# Editing a nanobody against a Halomonas Lrp/AsnC protein

The starting design is a 126-residue nanobody, modelled with all three CDR loops against an Lrp/AsnC ligand binding domain-containing protein from an unclassified Halomonas.

Target sequence: MITIFVEVRADKTHAADLEALKARFSGPEIQQCYYVTGEADFMLVLLVPSMRRFQAICDALFHENPNVKWFRTLVALDRVKTSQEALPA

Starting nanobody: QVQLVESGGGLVQAGGSLRLSCAASGRTFELHLVGWFRQAQGKEREFVATIRLFSGTTYYTNSVKGRFTISRDDATNTVYLQMNSLKPEDTAIYYCAAGTRGPTNGLDRASFYDYWGQGTQVTVSS

Predicted structure:
Amino acid sequence: MITIFVEVRADKTHAADLEALKARFSGPEIQQCYYVTGEADFMLVLLVPSMRRFQAICDALFHENPNVKWFRTLVALDRVKTSQEALPA
Amino acid sequence: QVQLVESGGGLVQAGGSLRLSCAASGRTFELHLVGWFRQAQGKEREFVATIRLFSGTTYYTNSVKGRFTISRDDATNTVYLQMNSLKPEDTAIYYCAAGTRGPTNGLDRASFYDYWGQGTQVTVSS
Repeated sequence: MITIFVEVRADKTHAADLEALKARFSGPEIQQCYYVTGEADFMLVLLVPSMRRFQAICDALFHENPNVKWFRTLVALDRVKTSQEALPA
Repeated sequence: QVQLVESGGGLVQAGGSLRLSCAASGRTFELHLVGWFRQAQGKEREFVATIRLFSGTTYYTNSVKGRFTISRDDATNTVYLQMNSLKPEDTAIYYCAAGTRGPTNGLDRASFYDYWGQGTQVTVSS
């Protein structure tokens, strides 16, 4: 399994357009989706069995999406730490 | 970081063919686009062709459509530009360019290409 981080830039950022985009990010390979600061609007965390499967997903989620201006991928080379622990108060 | 090295340029007579190569090295798995731009003497750099690395989809400027073919070899991280039926107006420095973003539109915009090669001269004599 390969972990891939995907930055997504929306073309239209009105609330209704963003909600429609969030709804499209719901496939089983999408582990997490965050609305973020910076150049991109969303950060997705995908878990895929191969780069070939990721390629197939890119068409459906990004290339064919009318509200995706661009996306960018970062492939995880190593899982240095993956924790779900809450930080102490 | 990504490094791009072009090769295959040269002098050819009109009607002839050349194949340009762009060998990519470094963090190439982050690349979404690899394409070619060209700049003739005294003119602005113009888009020629690009390929989406994940889907294999190709795009060409109108003046080269049907004559030029962009392709890739994933095993060697190399992108090729096969240039057939060359014309004197194809004379230019050809630059390989690569981008880390996958735009849905505007694949011909240089701003989507983060890395650039040194360029290779193509000269088409009449």

Every structure and outcome here comes from computation, with nothing measured. Numbering runs sequentially along each chain and follows no antibody scheme.

The nanobody's CDR3 lies along a target strand, where Gly102 and Thr104 form backbone hydrogen bonds with target Phe71 and Lys69. Beside them, Arg101 makes a salt bridge to target Glu39. CDR1's His32 meets target Phe71 and Thr73, while CDR2 faces a helical patch, with Arg52 on target His63 and Phe54 against the target's own Phe54 and its neighbours.

## 1. Ser55→Tyr

Is the nanobody's Ser55→Tyr variant predicted to outperform the starting design? No, they perform alike. Serine only grazes target Gln55, and the tyrosine variant has no reliable pose to show whether the ring adds contact. Ser55 stays.

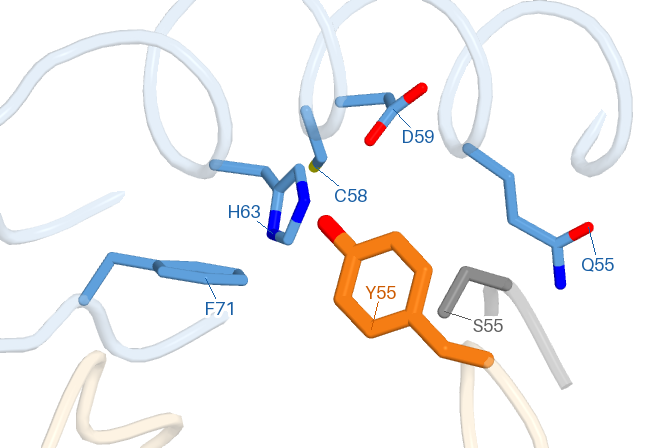
Ser55→Tyr near target Gln55, Asp59 and His63, with the old side chain gray, the new one orange and target residues blue. Here and below, any dashes link polar atoms that lie close in one sampled model; only those that persist from model to model count as bonds in the text.

## 2. Arg27→Phe, Arg52→Gln and Gly56→Leu

Do Arg27→Phe, Arg52→Gln and Gly56→Leu leave predicted binding increased, decreased or unchanged? Decreased. Of the original residues, only Arg52 has a steady partner, hydrogen bonding to target His63. Losing that bond might matter, but the new pose is uncertain and the effects cannot be separated. All three edits are dropped.

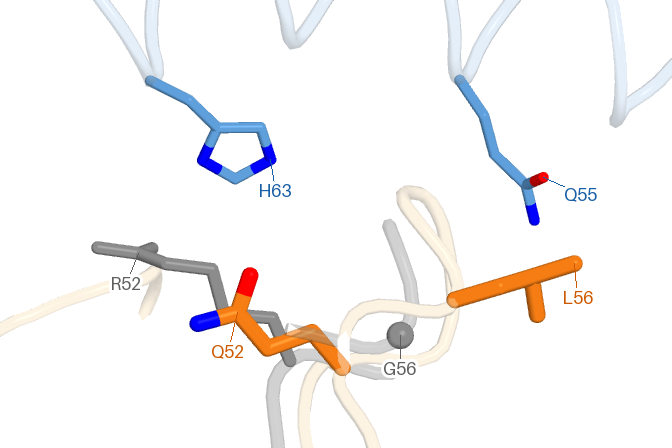
Arg52→Gln and Gly56→Leu with target Gln55 and His63.

## 3. Arg52→Leu

Would Arg52→Leu hurt how the nanobody sticks? No, the prediction shows no real effect. Leucine's placement is unclear, but its side chain cannot hydrogen bond to target His63, which suggests that arginine's bond is dispensable. The starting design remains the running best.

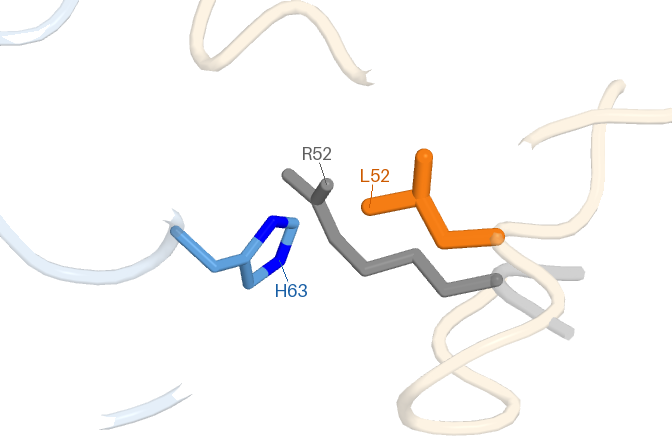
Arg52→Leu beside target His63.

## 4. Gly102→Ser and Thr104→Tyr

Does the variant with Gly102→Ser and Thr104→Tyr retain, exceed or fall short of the running best's predicted binding? It exceeds it, and both edits carry forward.

Ser102 keeps the backbone bond to target Phe71, rests against that residue and adds a hydrogen bond to target His63. Tyr104 keeps the backbone bond to target Lys69 and contact with His63, trading Val68 for Glu64, Asn65 and Pro66. Elsewhere, nanobody Phe29 leaves target Leu77. Broader contact around His63 may explain the gain, though neither edit is tested alone.

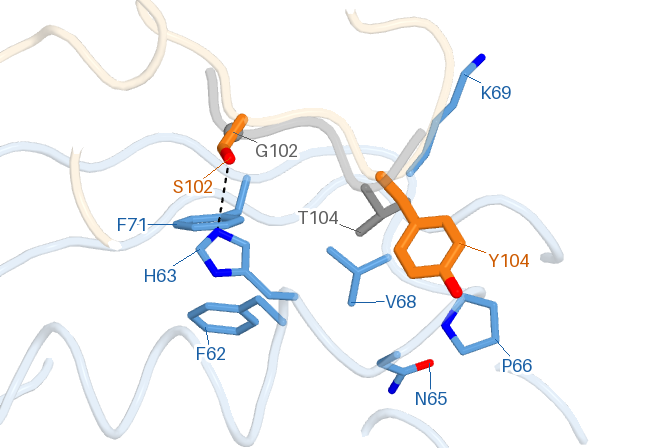
Gly102→Ser and Thr104→Tyr among target His63, Asn65, Pro66, Lys69 and Phe71.

## 5. Phe54→Met

Is the nanobody's Phe54→Met edit worth pursuing? Yes, the variant is predicted to bind better and becomes the running best. Methionine gives up target Met51 but still touches target Phe54, Gln55 and Cys58, keeping the backbone hydrogen bond to Gln55. With no new contact to explain the gain, one possibility is that a flexible hydrophobic chain fits this helix more comfortably than a rigid ring.

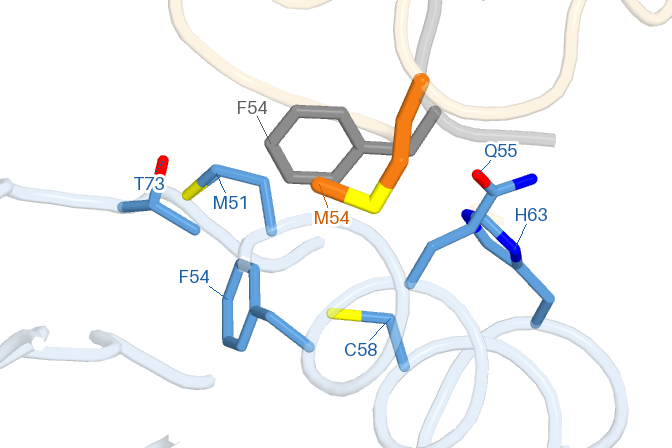
Nanobody Phe54→Met against target Met51, Phe54, Gln55 and Cys58.

## 6. His32→Tyr

Does the His32→Tyr variant outperform the running best? No, it is predicted to underperform badly, so His32 stays. Histidine lies against target Phe71 and Thr73 and hydrogen bonds to the latter. The larger ring may disturb that arrangement in this design, but there is no dependable pose to check.

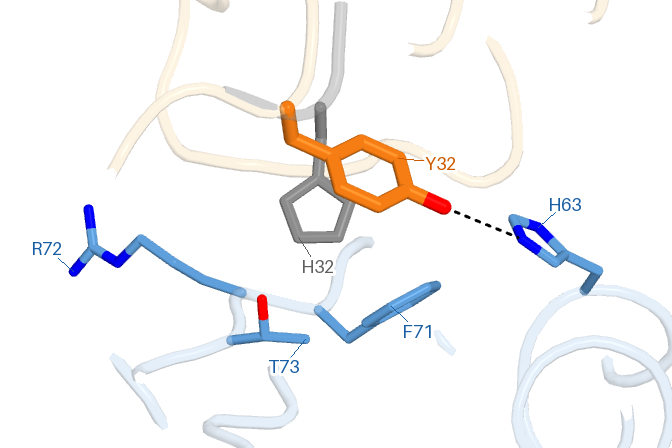
His32→Tyr near target Phe71, Arg72 and Thr73.

## 7. Met54→Glu and Arg101→Ala

Do Met54→Glu and Arg101→Ala raise predicted binding, lower it or leave it alone? They lower it sharply and are discarded. The new pose is uncertain, and either edit could be responsible. Glutamate brings charge to a largely hydrophobic patch, while alanine cannot replace arginine's salt bridge to target Glu39 or its reach across target Trp70 and Arg72.

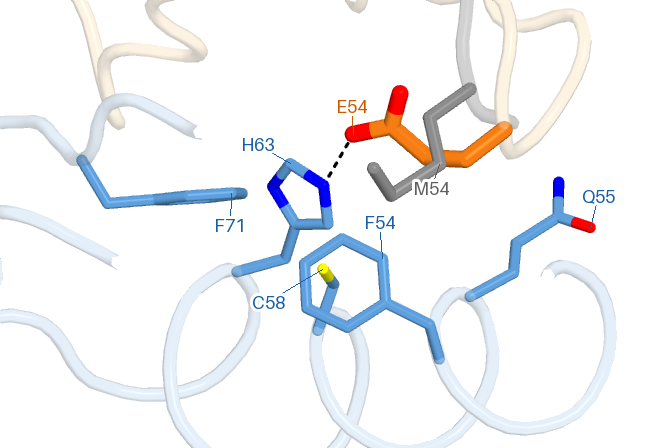
Nanobody Met54→Glu with target Phe54, Gln55 and Cys58.

## 8. Arg101→Gln

Would Arg101→Gln hurt binding? Yes, it is predicted to hurt a great deal. Glutamine still leans on target Trp70 but loses the Glu39 salt bridge and the Arg72 contact. Arginine's length and charge seem to outweigh any repulsion from the nearby target Arg72, and it stays.

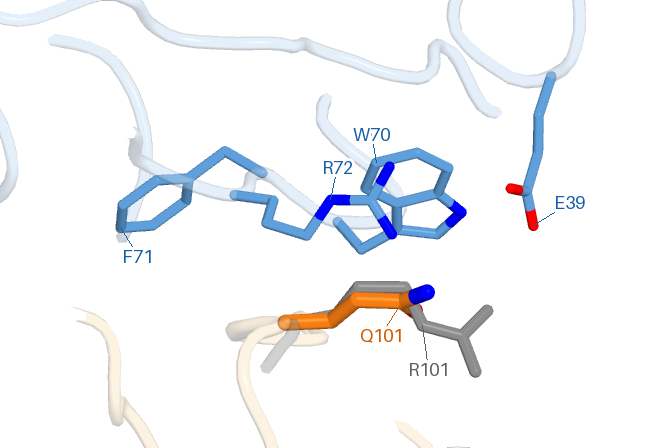
Arg101→Gln with target Glu39, Trp70 and Arg72.

## 9. His32→Tyr, Tyr104→Val and Arg109→Glu

With His32→Tyr, Tyr104→Val and Arg109→Glu, does predicted binding match, exceed or trail the running best? It exceeds it by far, and all three edits carry forward.

Val104 leaves target Asn65 and Pro66 to nestle against His63, Val68 and Lys69, its backbone bond intact. Tyr32 touches only target Thr73, without histidine's hydrogen bond, and position 109 has no steady partner before or after. Nanobody Phe112 gains contact with target Lys69, while Met54 loses its backbone bond to target Gln55.

Compact valine may seat CDR3 better, but no edit can take sole credit. His32→Tyr alone is very costly in variant 6, so its effect apparently depends on the accompanying edits or is outweighed by them.

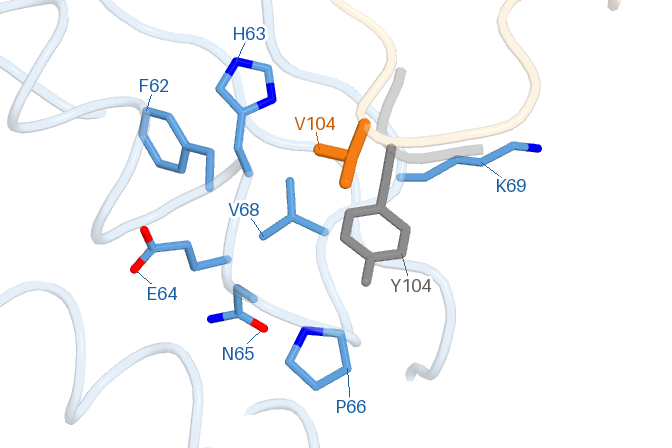
Tyr104→Val among target His63, Asn65, Pro66, Val68 and Lys69.

## 10. Val104→Leu

Is Val104→Leu worth pursuing? No, its predicted binding is far worse. Leucine keeps valine's contacts and adds target Phe62 and Trp70, yet nanobody Phe112 loses target Lys69. The longer side chain may nudge the loop out of position, so touching more residues need not mean a better fit. Valine stays.

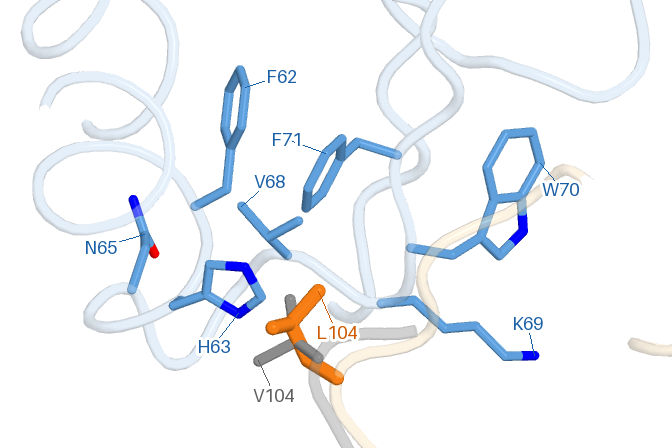
Val104→Leu with target Phe62, Val68, Lys69 and Trp70.

## 11. Tyr32→Arg and Val104→Pro

Does pairing Tyr32→Arg with Val104→Pro beat the running best? No, the variant is predicted to do much worse and is set aside. Arg32 gains hydrogen bonds to target Thr73, but Pro104 loses both the contact and the backbone bond with target Lys69. Proline has no backbone NH and restricts loop shape, making it a plausible cause, though Arg32 may contribute.

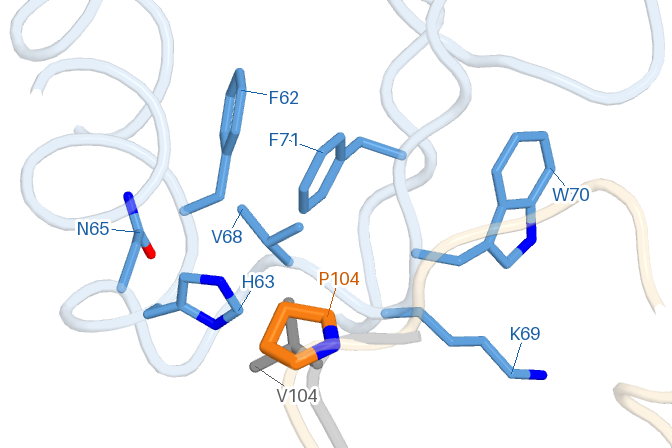
Val104→Pro beside target His63, Val68 and Lys69.

## 12. Arg101→Pro

Is predicted binding increased, decreased or unchanged by Arg101→Pro? Greatly decreased, so arginine remains. The variant cannot be placed reliably, but proline lacks the charge to pair with target Glu39 and probably the reach to span Trp70 and Arg72.

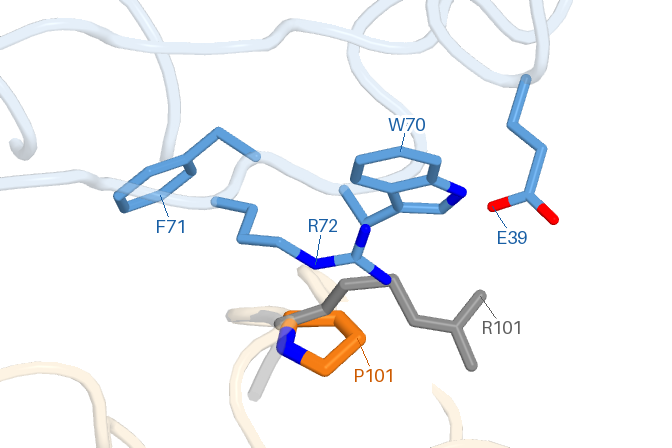
Arg101→Pro with target Glu39, Trp70 and Arg72.

## 13. Pro103→Ser

Would Pro103→Ser weaken the nanobody's hold? Yes, the predicted loss is large, and proline is kept. It only brushes target His63, Lys69 and Trp70, and the serine variant has no trustworthy pose, so contacts do not explain the result. Proline's rigidity may hold its neighbours in position for their backbone bonds.

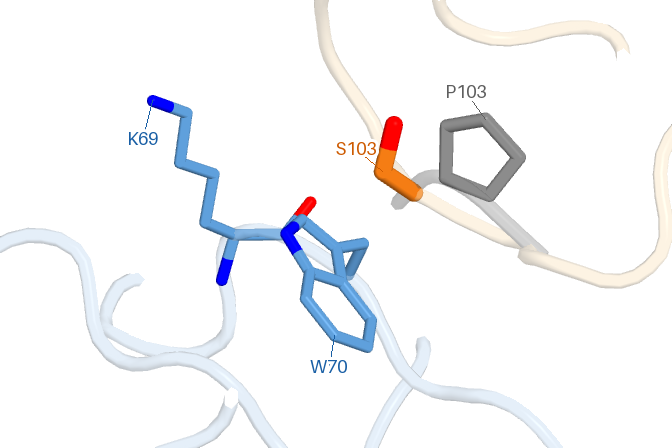
Pro103→Ser near target Lys69 and Trp70.

## 14. Ser55→Gly and Arg101→Asn

Does the variant with Ser55→Gly and Arg101→Asn retain, exceed or fall short of the running best's predicted binding? It falls far short and is dropped. Its pose is unresolved. Ser55 has only glancing contact with target Gln55, so losing arginine's bridge to target Glu39 seems the likelier cause, in line with the other Arg101 replacements.

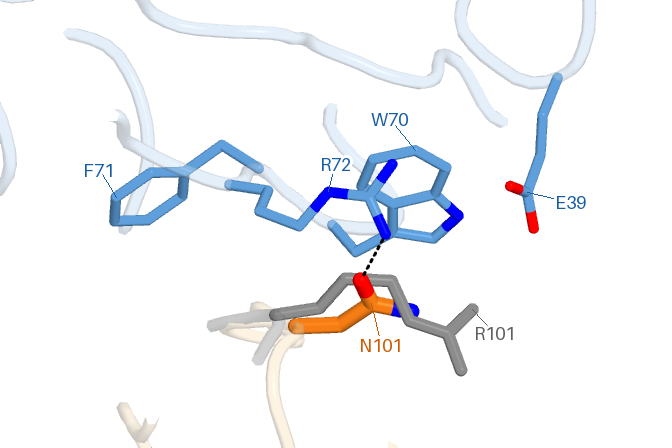
Arg101→Asn with target Glu39, Trp70 and Arg72.

## 15. Tyr32→Pro, Thr100→Asn and Pro103→Tyr

Are Tyr32→Pro, Thr100→Asn and Pro103→Tyr worth pursuing together? No, the variant is predicted to bind far worse. Pro32 loses target Thr73, and Asn100 lacks threonine's hydrogen bond to target Arg72. Tyr103 settles against target Lys69 and Trp70, but nanobody Arg101 and Val104 stop nestling against target Arg72 and Lys69, respectively. These scattered losses suggest a shifted loop without singling out one edit.

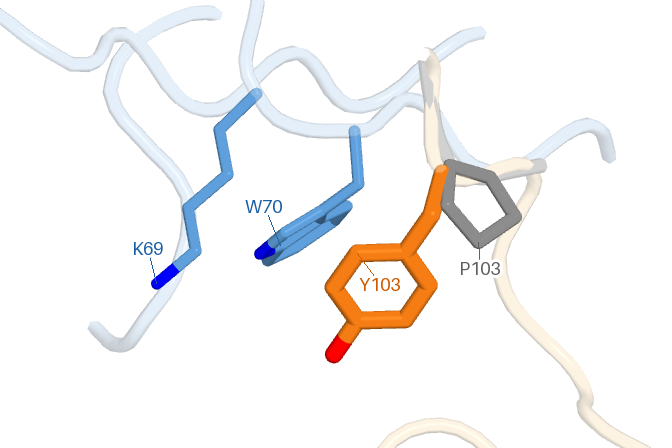
Pro103→Tyr beside target Lys69 and Trp70.

## 16. Thr100→Ile

Does the Thr100→Ile variant outperform the running best? No, it is predicted to underperform, and threonine stays. Isoleucine touches target Arg72 but offers no hydroxyl for a hydrogen bond. Nanobody Met54 gains target Phe71, while Arg101 loses its bridge to target Glu39. Threonine may therefore help organize this charged cluster.

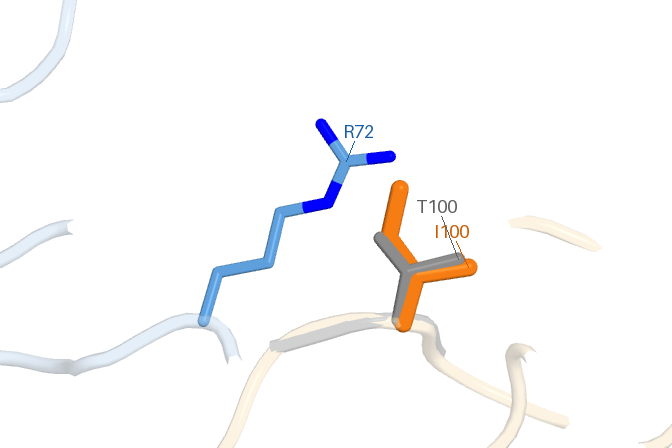
Thr100→Ile beside target Arg72.

## 17. Ser55→Gly, Val104→Leu and Asn105→Phe

Do Ser55→Gly, Val104→Leu and Asn105→Phe increase, decrease or preserve predicted binding? They decrease it greatly and are not kept. Ser55 and Asn105 only skim target Gln55 and Lys69, respectively, while Val104 sits closely against the target. No reliable new pose emerges, but leucine's cost in variant 10 makes it a reasonable suspect.

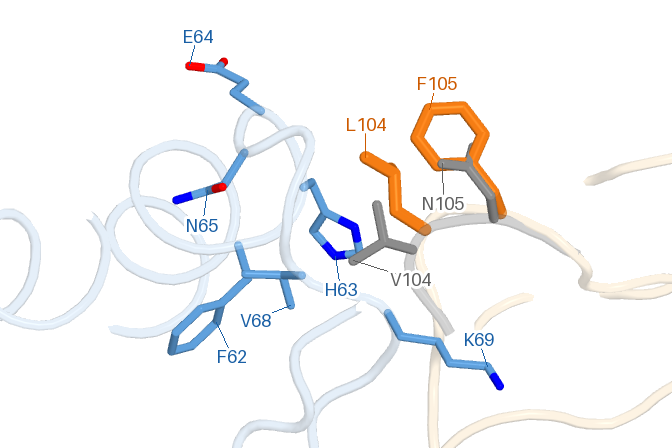
Val104→Leu and Asn105→Phe, laid onto the earlier design's pose, near target His63, Val68 and Lys69.

## What this target wants

The best design overall is variant 9, carrying His32→Tyr, Phe54→Met, Gly102→Ser, Thr104→Val and Arg109→Glu relative to the start. It is predicted to bind far better than the starting design, with a confidently modelled interface.

Final nanobody: QVQLVESGGGLVQAGGSLRLSCAASGRTFELYLVGWFRQAQGKEREFVATIRLMSGTTYYTNSVKGRFTISRDDATNTVYLQMNSLKPEDTAIYYCAAGTRSPVNGLDEASFYDYWGQGTQVTVSS

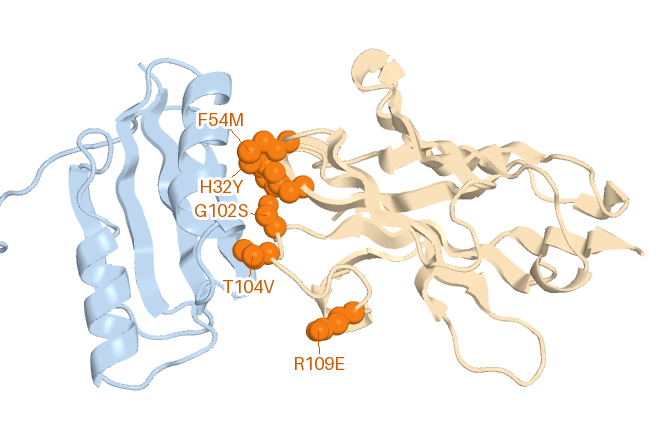
The final complex, with the target pale blue, the nanobody pale orange and side chains that differ from the start as orange spheres.

The predictions favor a CDR3 that pairs backbone to backbone with target Phe71 and Lys69 through Ser102 and a compact Val104, with rigid Pro103 between them. They also favor Thr100's hydroxyl beside target Arg72 and a long, positive Arg101 reaching target Glu39. The nanobody's aromatic Phe112 covers target Lys69 and Trp70.

In CDR2, flexible, hydrophobic Met54 suits the target helix, while Arg52→Leu and Ser55→Tyr make little difference to the starting design. Tyr32 and Glu109 are supported only as a package with Val104.

The edits to avoid, by these predictions, are those that replace Arg101 or Pro103, make position 100 hydrophobic, or put leucine at 104. Proline at 104 and a negative charge at 54 also look risky, though each appears only alongside another edit.